Scientist: An exposed valine sits among charged and polar residues on the strands of our target, an endosialidase from Eubacteriales.

The target is: MAEQLIRANADGSISFGDYTLPEKSKLEDFPHAGDLYKVKTFGEITKLEKNGGFLYESVPGTSVENFVEKSDSTEFVVKGDKDAQITIGVAEDTEYDVYLDDEKTGTVASGLSGKLSLSVALSDKGSVNVRIVKK

The starting minibinder is: DEEDEEDLEDKLAIALHRLKKSSSRKVSAAKARRRVEKIYRKYGREDAAPSILRDAIARAFIAARGDPNRISLAVFVDLVIQQ

Backbone model:
């Protein structure tokens, strides 16, 4: 029973979310690397905030391993049992190359609010490595 | 419930996802706008809808190369989400 809704990993990344939960669960004010995180998660949605700002959302819910923000990229492994729409907090109005399982699938531009949306086919594989890289 | 402006935002996001998955067909900009607007009204966010929809419509017209009757609903919903 791994019930931690969010945890810090030894490599400095975080893991969060549990799409198997039947009802919404929330944890606020999780400290990591000088920031405060909030997670809300269950089968229908997973959300992560950093310092009150949007960082991650999936519909339906997902579990995320080894989420890390780098200067020009964001990387994580996402797990779930249904295809998911994922929205990530990134730089405003910026193009990113998207890699799924190390294969470039295309380029996506973020919006003026710094949100980038992509689809991940989790119903087939259950787990996908995601890497988005600023052009 | 009084706690749940946050829950209404979650329900809005879920409803937008369902709309995106409901059809792969092209639709008119007017139809796309009305469908999103209805969702925002249902979840108490009709005050935010005008600016979000204006921006999403403008970007969708650019993506459709000026054909307002053949907009991808899925692309339009992505543009809405990214606002």
């Amino acid at each position: 029973m791994a019930e931690q809704l969010i945890r810090a990993n030894a490599d400095g990344s975080i893991s969060f979310g549990d799409y198997t939960l039947p009802e919404k669960s929330k944890l606020e004010d999780f400290p990591h690397a000088g920031d405060l995180y909030k997670v809300k998660t269950f089968g229908e949605i997973t959300k992560l905030e950093k310092n009150g700002g949007f960082l991650y959302e999936s519909v339906p819910g997902t579990s995320v391993e080894n989420f890390v923000e780098k200067s020009d990229s964001t990387e994580f492994v996402v797990k779930g049992d249904k295809d998911a729409q994922i929205t990530i907090g990134v730089a405003e109005d910026t193009e990113y190359d998207v890699y799924l399982d190390d294969e470039k699938t295309g380029t996506v531009a973020s919006g003026l609010s710094g949100k980038l949306s992509l689809s991940v086919a989790l119903s087939d594989k259950g787990s996908v490595n995601v890497r988005i890289v600023k052009k | 419930d009084e706690e749940d402006e946050e829950d209404l935002e979650d329900k809005l996001a879920i409803a937008l996802h369902r709309l995106k998955k409901s059809s792969s067909r092209k639709v008119s900009a007017a139809k796309a706008r009305r469908r999103v607007e209805k969702i925002y009204r249902k979840y108490g966010r009709e005050d935010a809808a005008p600016s979000i929809l204006r921006d999403a419509i403008a970007r969708a017209f650019i993506a459709a190369r000026g054909d307002p009757n053949r907009i991808s609903l899925a692309v339009f919903v992505d543009l809405v989400i990214q606002q």

How do they meet?

Colleague: Binder helix 1 covers that valine, V59, and pairs acidic side chains with target lysines, while helix 4 lies against the target's Q85, T87 and K115 to S117. All structures and binding outcomes here are computed, not measured.

Scientist: What does A13W/I81R do?

Colleague: In helix 1, A13 grazes target I45, E57 and V59; in helix 4, I81 rests on target T87. The mutant is predicted to bind far worse, with no reliable placement. Tryptophan may be too bulky here.

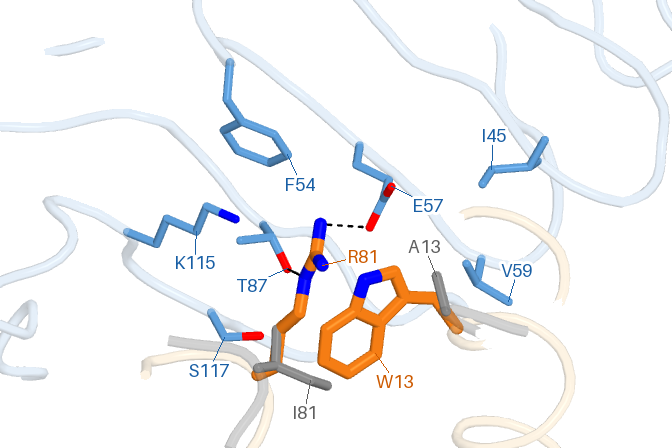
I81R and A13W near target E57, V59 and T87, with old side chains gray, new ones orange and target residues blue. Throughout, dashed lines are the polar contacts of just the one model drawn; the text follows the consensus of the predictions, so the two can differ.

Scientist: And D10P/R59M/Q83S?

Colleague: D10 forms salt bridges with target K40 and K47, R59 in helix 3 skims the target's S110 to L112 loop, and the terminal Q83 backbone hydrogen-bonds to target S113. Predicted affinity is far lower, and the pose uncertain. Proline removes the charge and probably distorts helix 1.

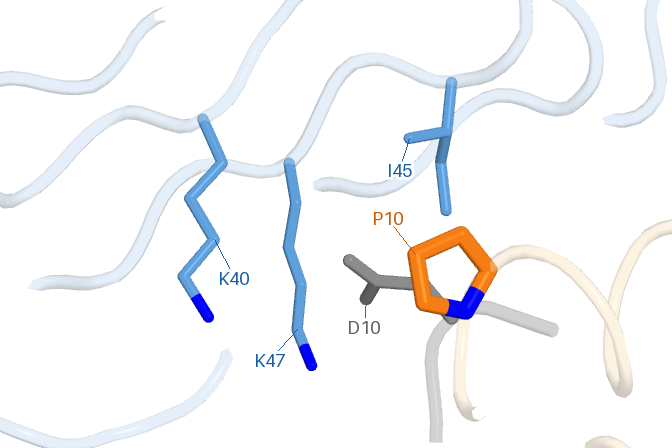
D10P beside target K40, I45 and K47.

Scientist: What about E6W/A13I/I14N?

Colleague: E6 pairs with target K38 and K40, A13 brushes target V59, and I14 packs against it. This mutant is also predicted to bind far worse and finds no clear pose. Losing both an acid and a hydrophobic contact could explain that.

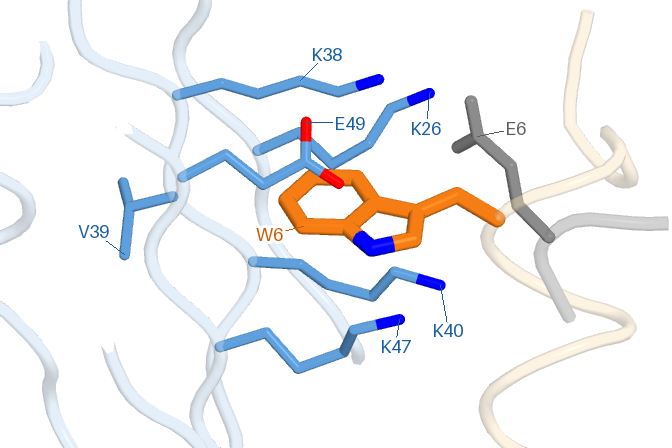
E6W with target K38, K40 and K47.

Scientist: How does A13P/K20H/D78N/Q82S fare?

Colleague: A13 makes only light contact. K20 in helix 1 and D78 in helix 4 hydrogen-bond to target Q85, K20 also to S119. Q82 bonds to the target backbone at A109 and S117 and lies along K115 to S117. Predicted affinity is much lower, with no dependable pose. A helix-breaking proline or serine's short reach may be responsible.

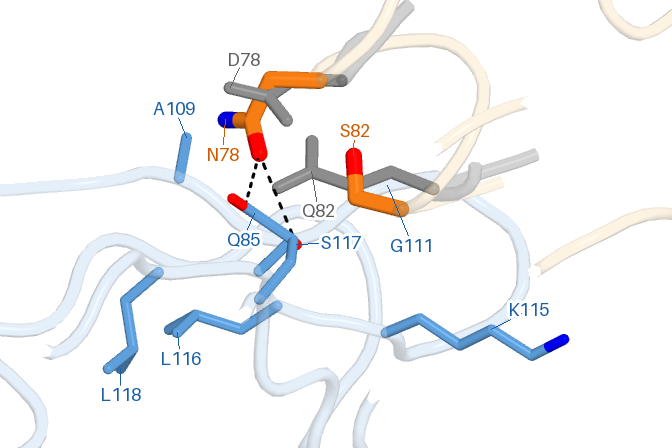
Q82S and D78N with target Q85, A109 and S117.

Scientist: And A13S/I81K?

Colleague: A13 sits at the edge of target E57, and I81 against target T87. The mutant is predicted to bind better and becomes the running best. S13 hydrogen-bonds to target E57, and K81 forms a salt bridge with it. Both plausibly compensate that carboxylate for water lost on binding, though neither edit is isolated.

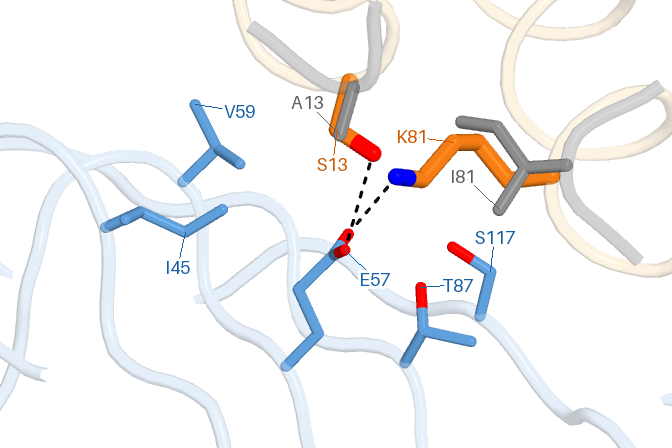
I81K and A13S around target E57 and T87.

Scientist: What does E9Q/Q82R do on that background?

Colleague: E9 in helix 1 just reaches target K47, while Q82 holds the target backbone. Predicted affinity is lower, and the placement unclear. Arginine may fit poorly where glutamine's amide can both donate and accept hydrogen bonds.

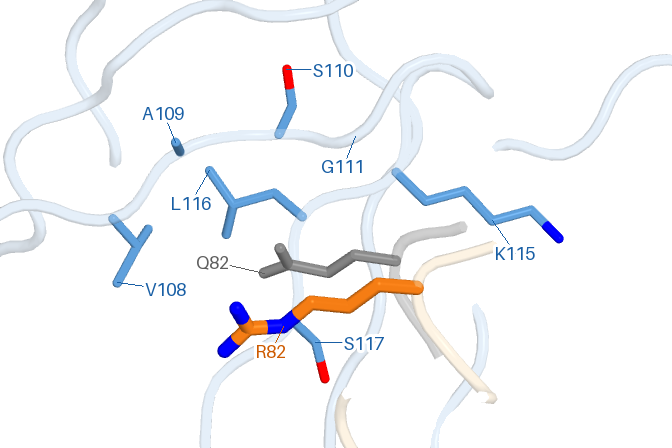
Q82R near target A109, K115 and S117.

Scientist: How about S13G/D78N?

Colleague: S13 bonds to target E57, and D78 to target Q85. This pair is predicted to bind worse. N78 keeps its bond and meets target S117, and binder H17 gains target P60, but G13 loses the E57 bond. That loss, or glycine's flexibility in a helix, may outweigh the gains.

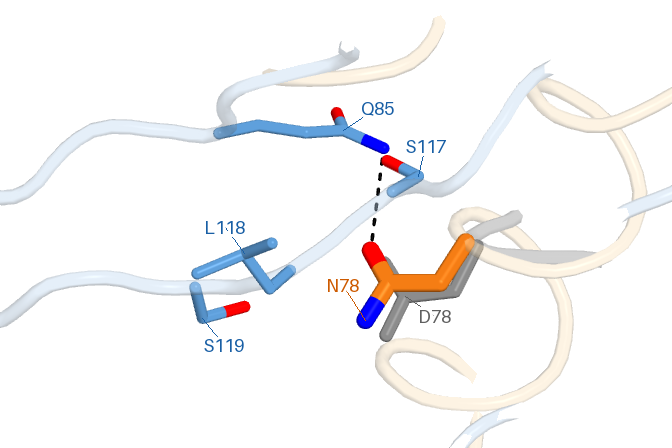
D78N beside target Q85 and S117.

Scientist: And E9K/D10N/S13Y/K21Y?

Colleague: Along helix 1, E9 and K21 graze target K47 and D83 respectively, D10 bridges target K40 and K47, and S13 bonds to target E57. Predicted affinity is far lower, without a trustworthy pose. Losing two acids probably weakens attraction to the target's lysines, and Y13 may be crowded.

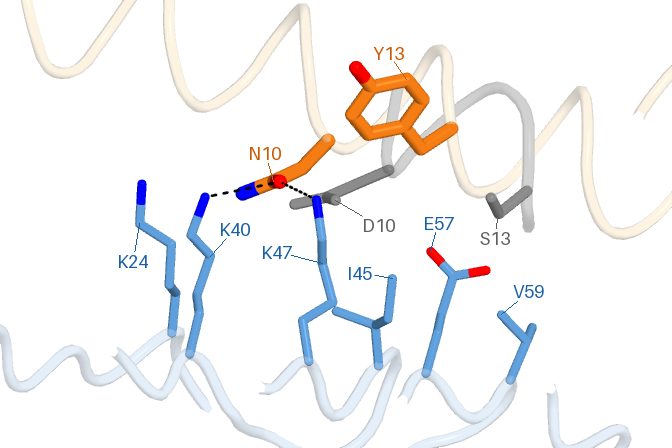
D10N and S13Y with target K40, K47 and E57.

Scientist: What happens with H17Y/K20R/D78S?

Colleague: H17 in helix 1 leans on target V59, K20 contacts target Q85 and S119, and D78 bonds to Q85. Predicted affinity is higher, so all three edits carry forward. Y17 spreads over target V59, P60, A84 and Q85 and hydrogen-bonds to the D83 backbone. R20 bonds to target Q85 and S119, and S78 still bonds to Q85. Tyrosine's larger ring and hydroxyl may help, but the credit belongs to the set.

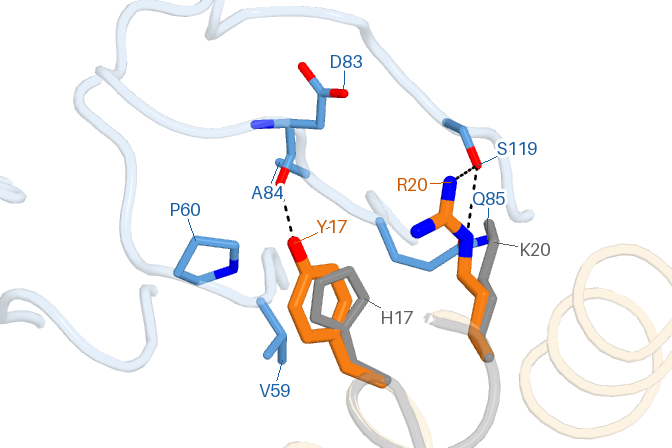
H17Y and K20R with target V59, P60, D83, Q85 and S119.

Scientist: And E6R/E9Y/Q82G?

Colleague: E6 pairs with target K38 and K40, though close to the target's like-charged E49. E9 brushes target K47, and Q82 grips the target backbone. The mutant is predicted to bind far worse, with no settled pose. Arginine likely repels the lysines, and glycine cannot replace glutamine's side-chain contacts.

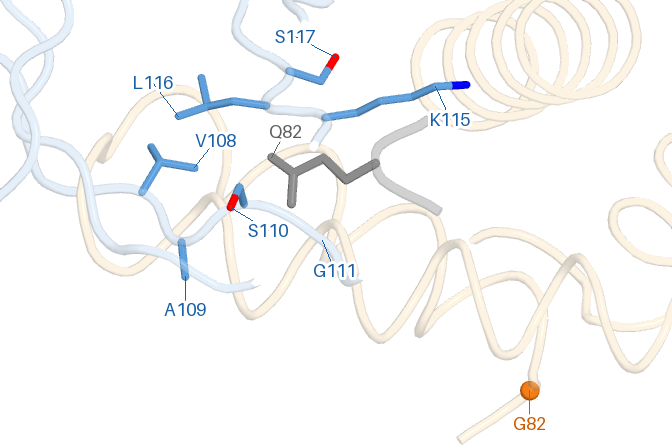
Q82G laid onto the earlier design's pose, near target A109 and S117.

Scientist: What about R59D/F76I/S78D/K81A?

Colleague: R59 now forms a salt bridge with target D93 and bonds to the target's S110 backbone. In helix 4, F76 has no stable target partner, S78 bonds to target Q85, and K81 pairs with target E57. Predicted affinity is much lower. D78 keeps the bond and R20 gains packing against target Q85, but D59 loses contact and A81 hardly reaches the target. The missing salt bridges are a likely cause.

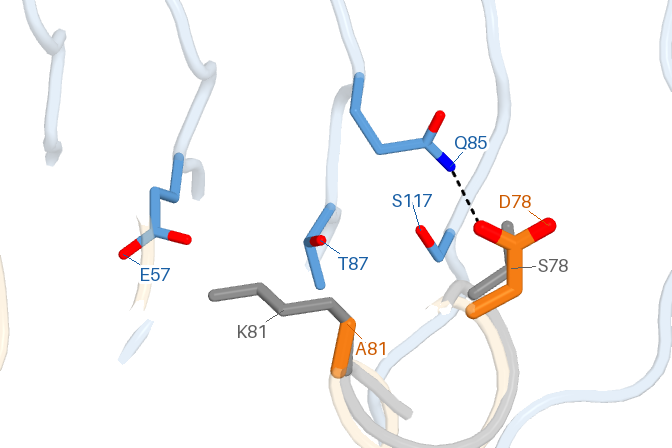
K81A and S78D with target E57, Q85 and T87.

Scientist: What does I14P/Y17F/Q82K/Q83N do?

Colleague: I14 rests on target E44, Y17 and Q82 both pack against the target and bond to its backbone, and the Q83 backbone bonds to target S113. Predicted affinity is far lower, and the pose unresolved. Proline may kink helix 1, while phenylalanine lacks the hydroxyl and lysine the amide.

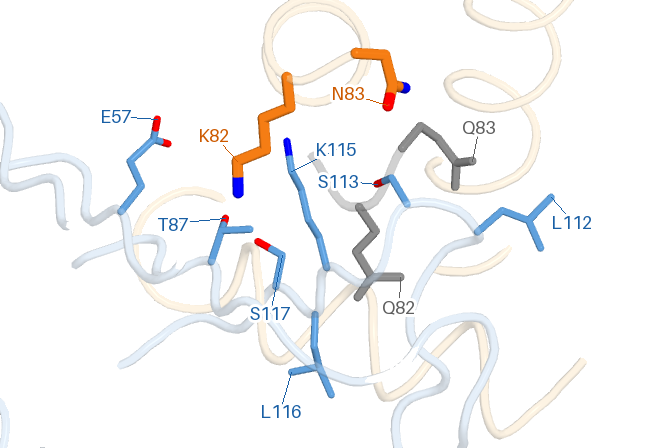
Q82K and Q83N laid onto the earlier design's pose, near target S113, K115 and S117.

Scientist: How does F61V/S78D compare?

Colleague: F61 in helix 3 has no lasting target contact, and S78 bonds to target Q85. This mutant is predicted to bind better and becomes the running best. D78 keeps that bond, R20 again packs against Q85, and V61 stays off the interface. The contacts explain little, but S78D now seems an unlikely cause of the drop with R59D/F76I/S78D/K81A.

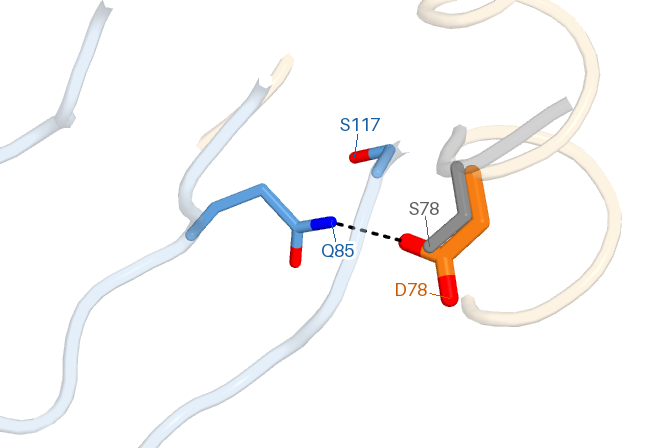
S78D beside target Q85 and S117.

Scientist: And Y40F/Q83N?

Colleague: Y40 in helix 2 makes no persistent target contact, and Q83 bonds through its backbone to target S113. Predicted affinity is about the same, so the running best stays. N83 keeps that bond, presumably because it needs no particular side chain.

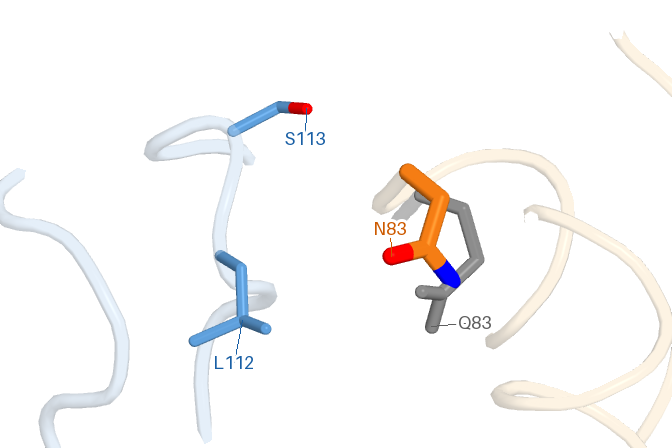
Q83N beside target L112 and S113.

Scientist: What does D4Q/I14V/V77I do?

Colleague: I14 lies on target V59; D4 in helix 1 and V77 in helix 4 lack steady target partners. The mutant is predicted to bind better, and these edits are kept. V14 still meets V59 and the others gain no contact, so the interface doesn't explain the improvement.

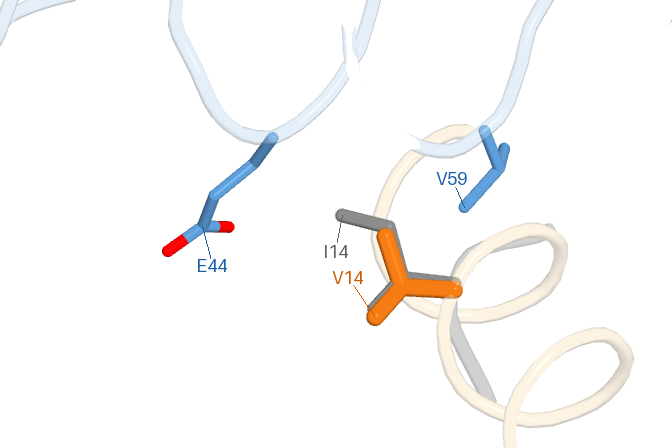
I14V near target E44 and V59.

Scientist: And V14I/S51P/R54E/Q83N?

Colleague: V14 touches target V59, the Q83 backbone bonds to target S113, and S51 and R54 in helix 3 have no regular contact. Predicted affinity is higher, making this the running best. I14 and N83 keep those contacts. N83 also packs against target L112 and bonds to its backbone, while binder D55 packs there and P51 grazes it. R59 gains a bond to the target's S110 backbone. Closer engagement of this loop may be the reason, though Q83N brings no gain alongside Y40F.

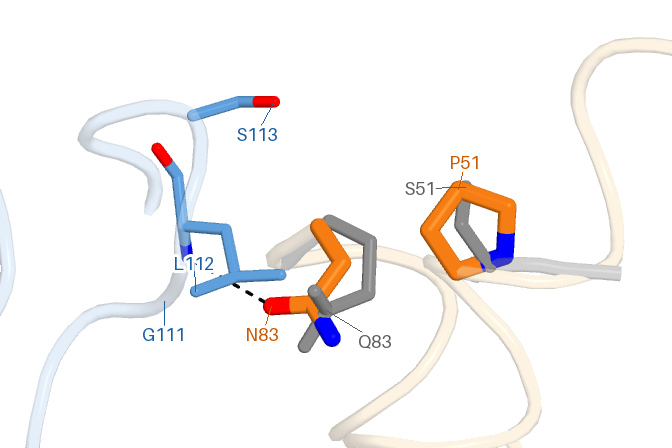
Q83N and S51P around target G111, L112 and S113.

Scientist: Which design is best overall?

Colleague: That one, which is predicted to bind far better than the start, with a confidently modelled interface. It carries D4Q/A13S/H17Y/K20R/S51P/R54E/F61V/V77I/I81K/Q83N.

Its sequence is: DEEQEEDLEDKLSIALYRLRKSSSRKVSAAKARRRVEKIYRKYGREDAAPPILEDAIARAVIAARGDPNRISLAVFIDLVKQN

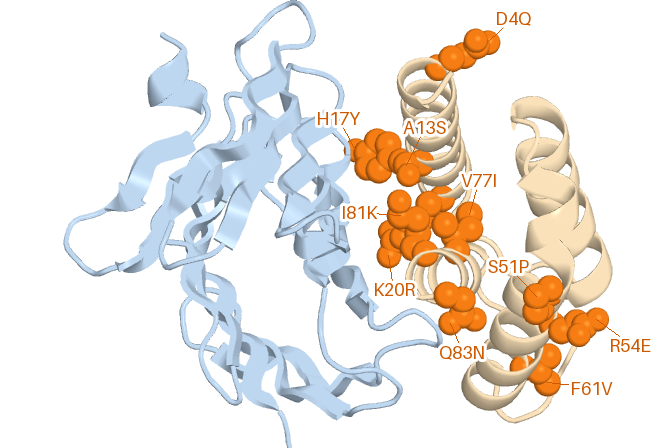
The final complex, with the target pale blue, the binder pale orange and side chains that differ from the start as orange spheres.

Scientist: What does this target want from a binder?

Colleague: The predictions favor acids at binder positions 6, 7 and 10, facing target lysines, and serine at 13 with lysine at 81 for target E57. Over target V59 they favor isoleucine or valine at 14 and tyrosine at 17. Arginine at 20 and aspartate at 78 suit target Q85, while glutamine at 82, arginine at 59 and asparagine at 83 engage the target backbone between A109 and S117. Because edits come in groups, these preferences are inferences. The predictions argue against prolines within helix 1, bulk at 13, removing the acids at 6 and 10, and replacing Q82.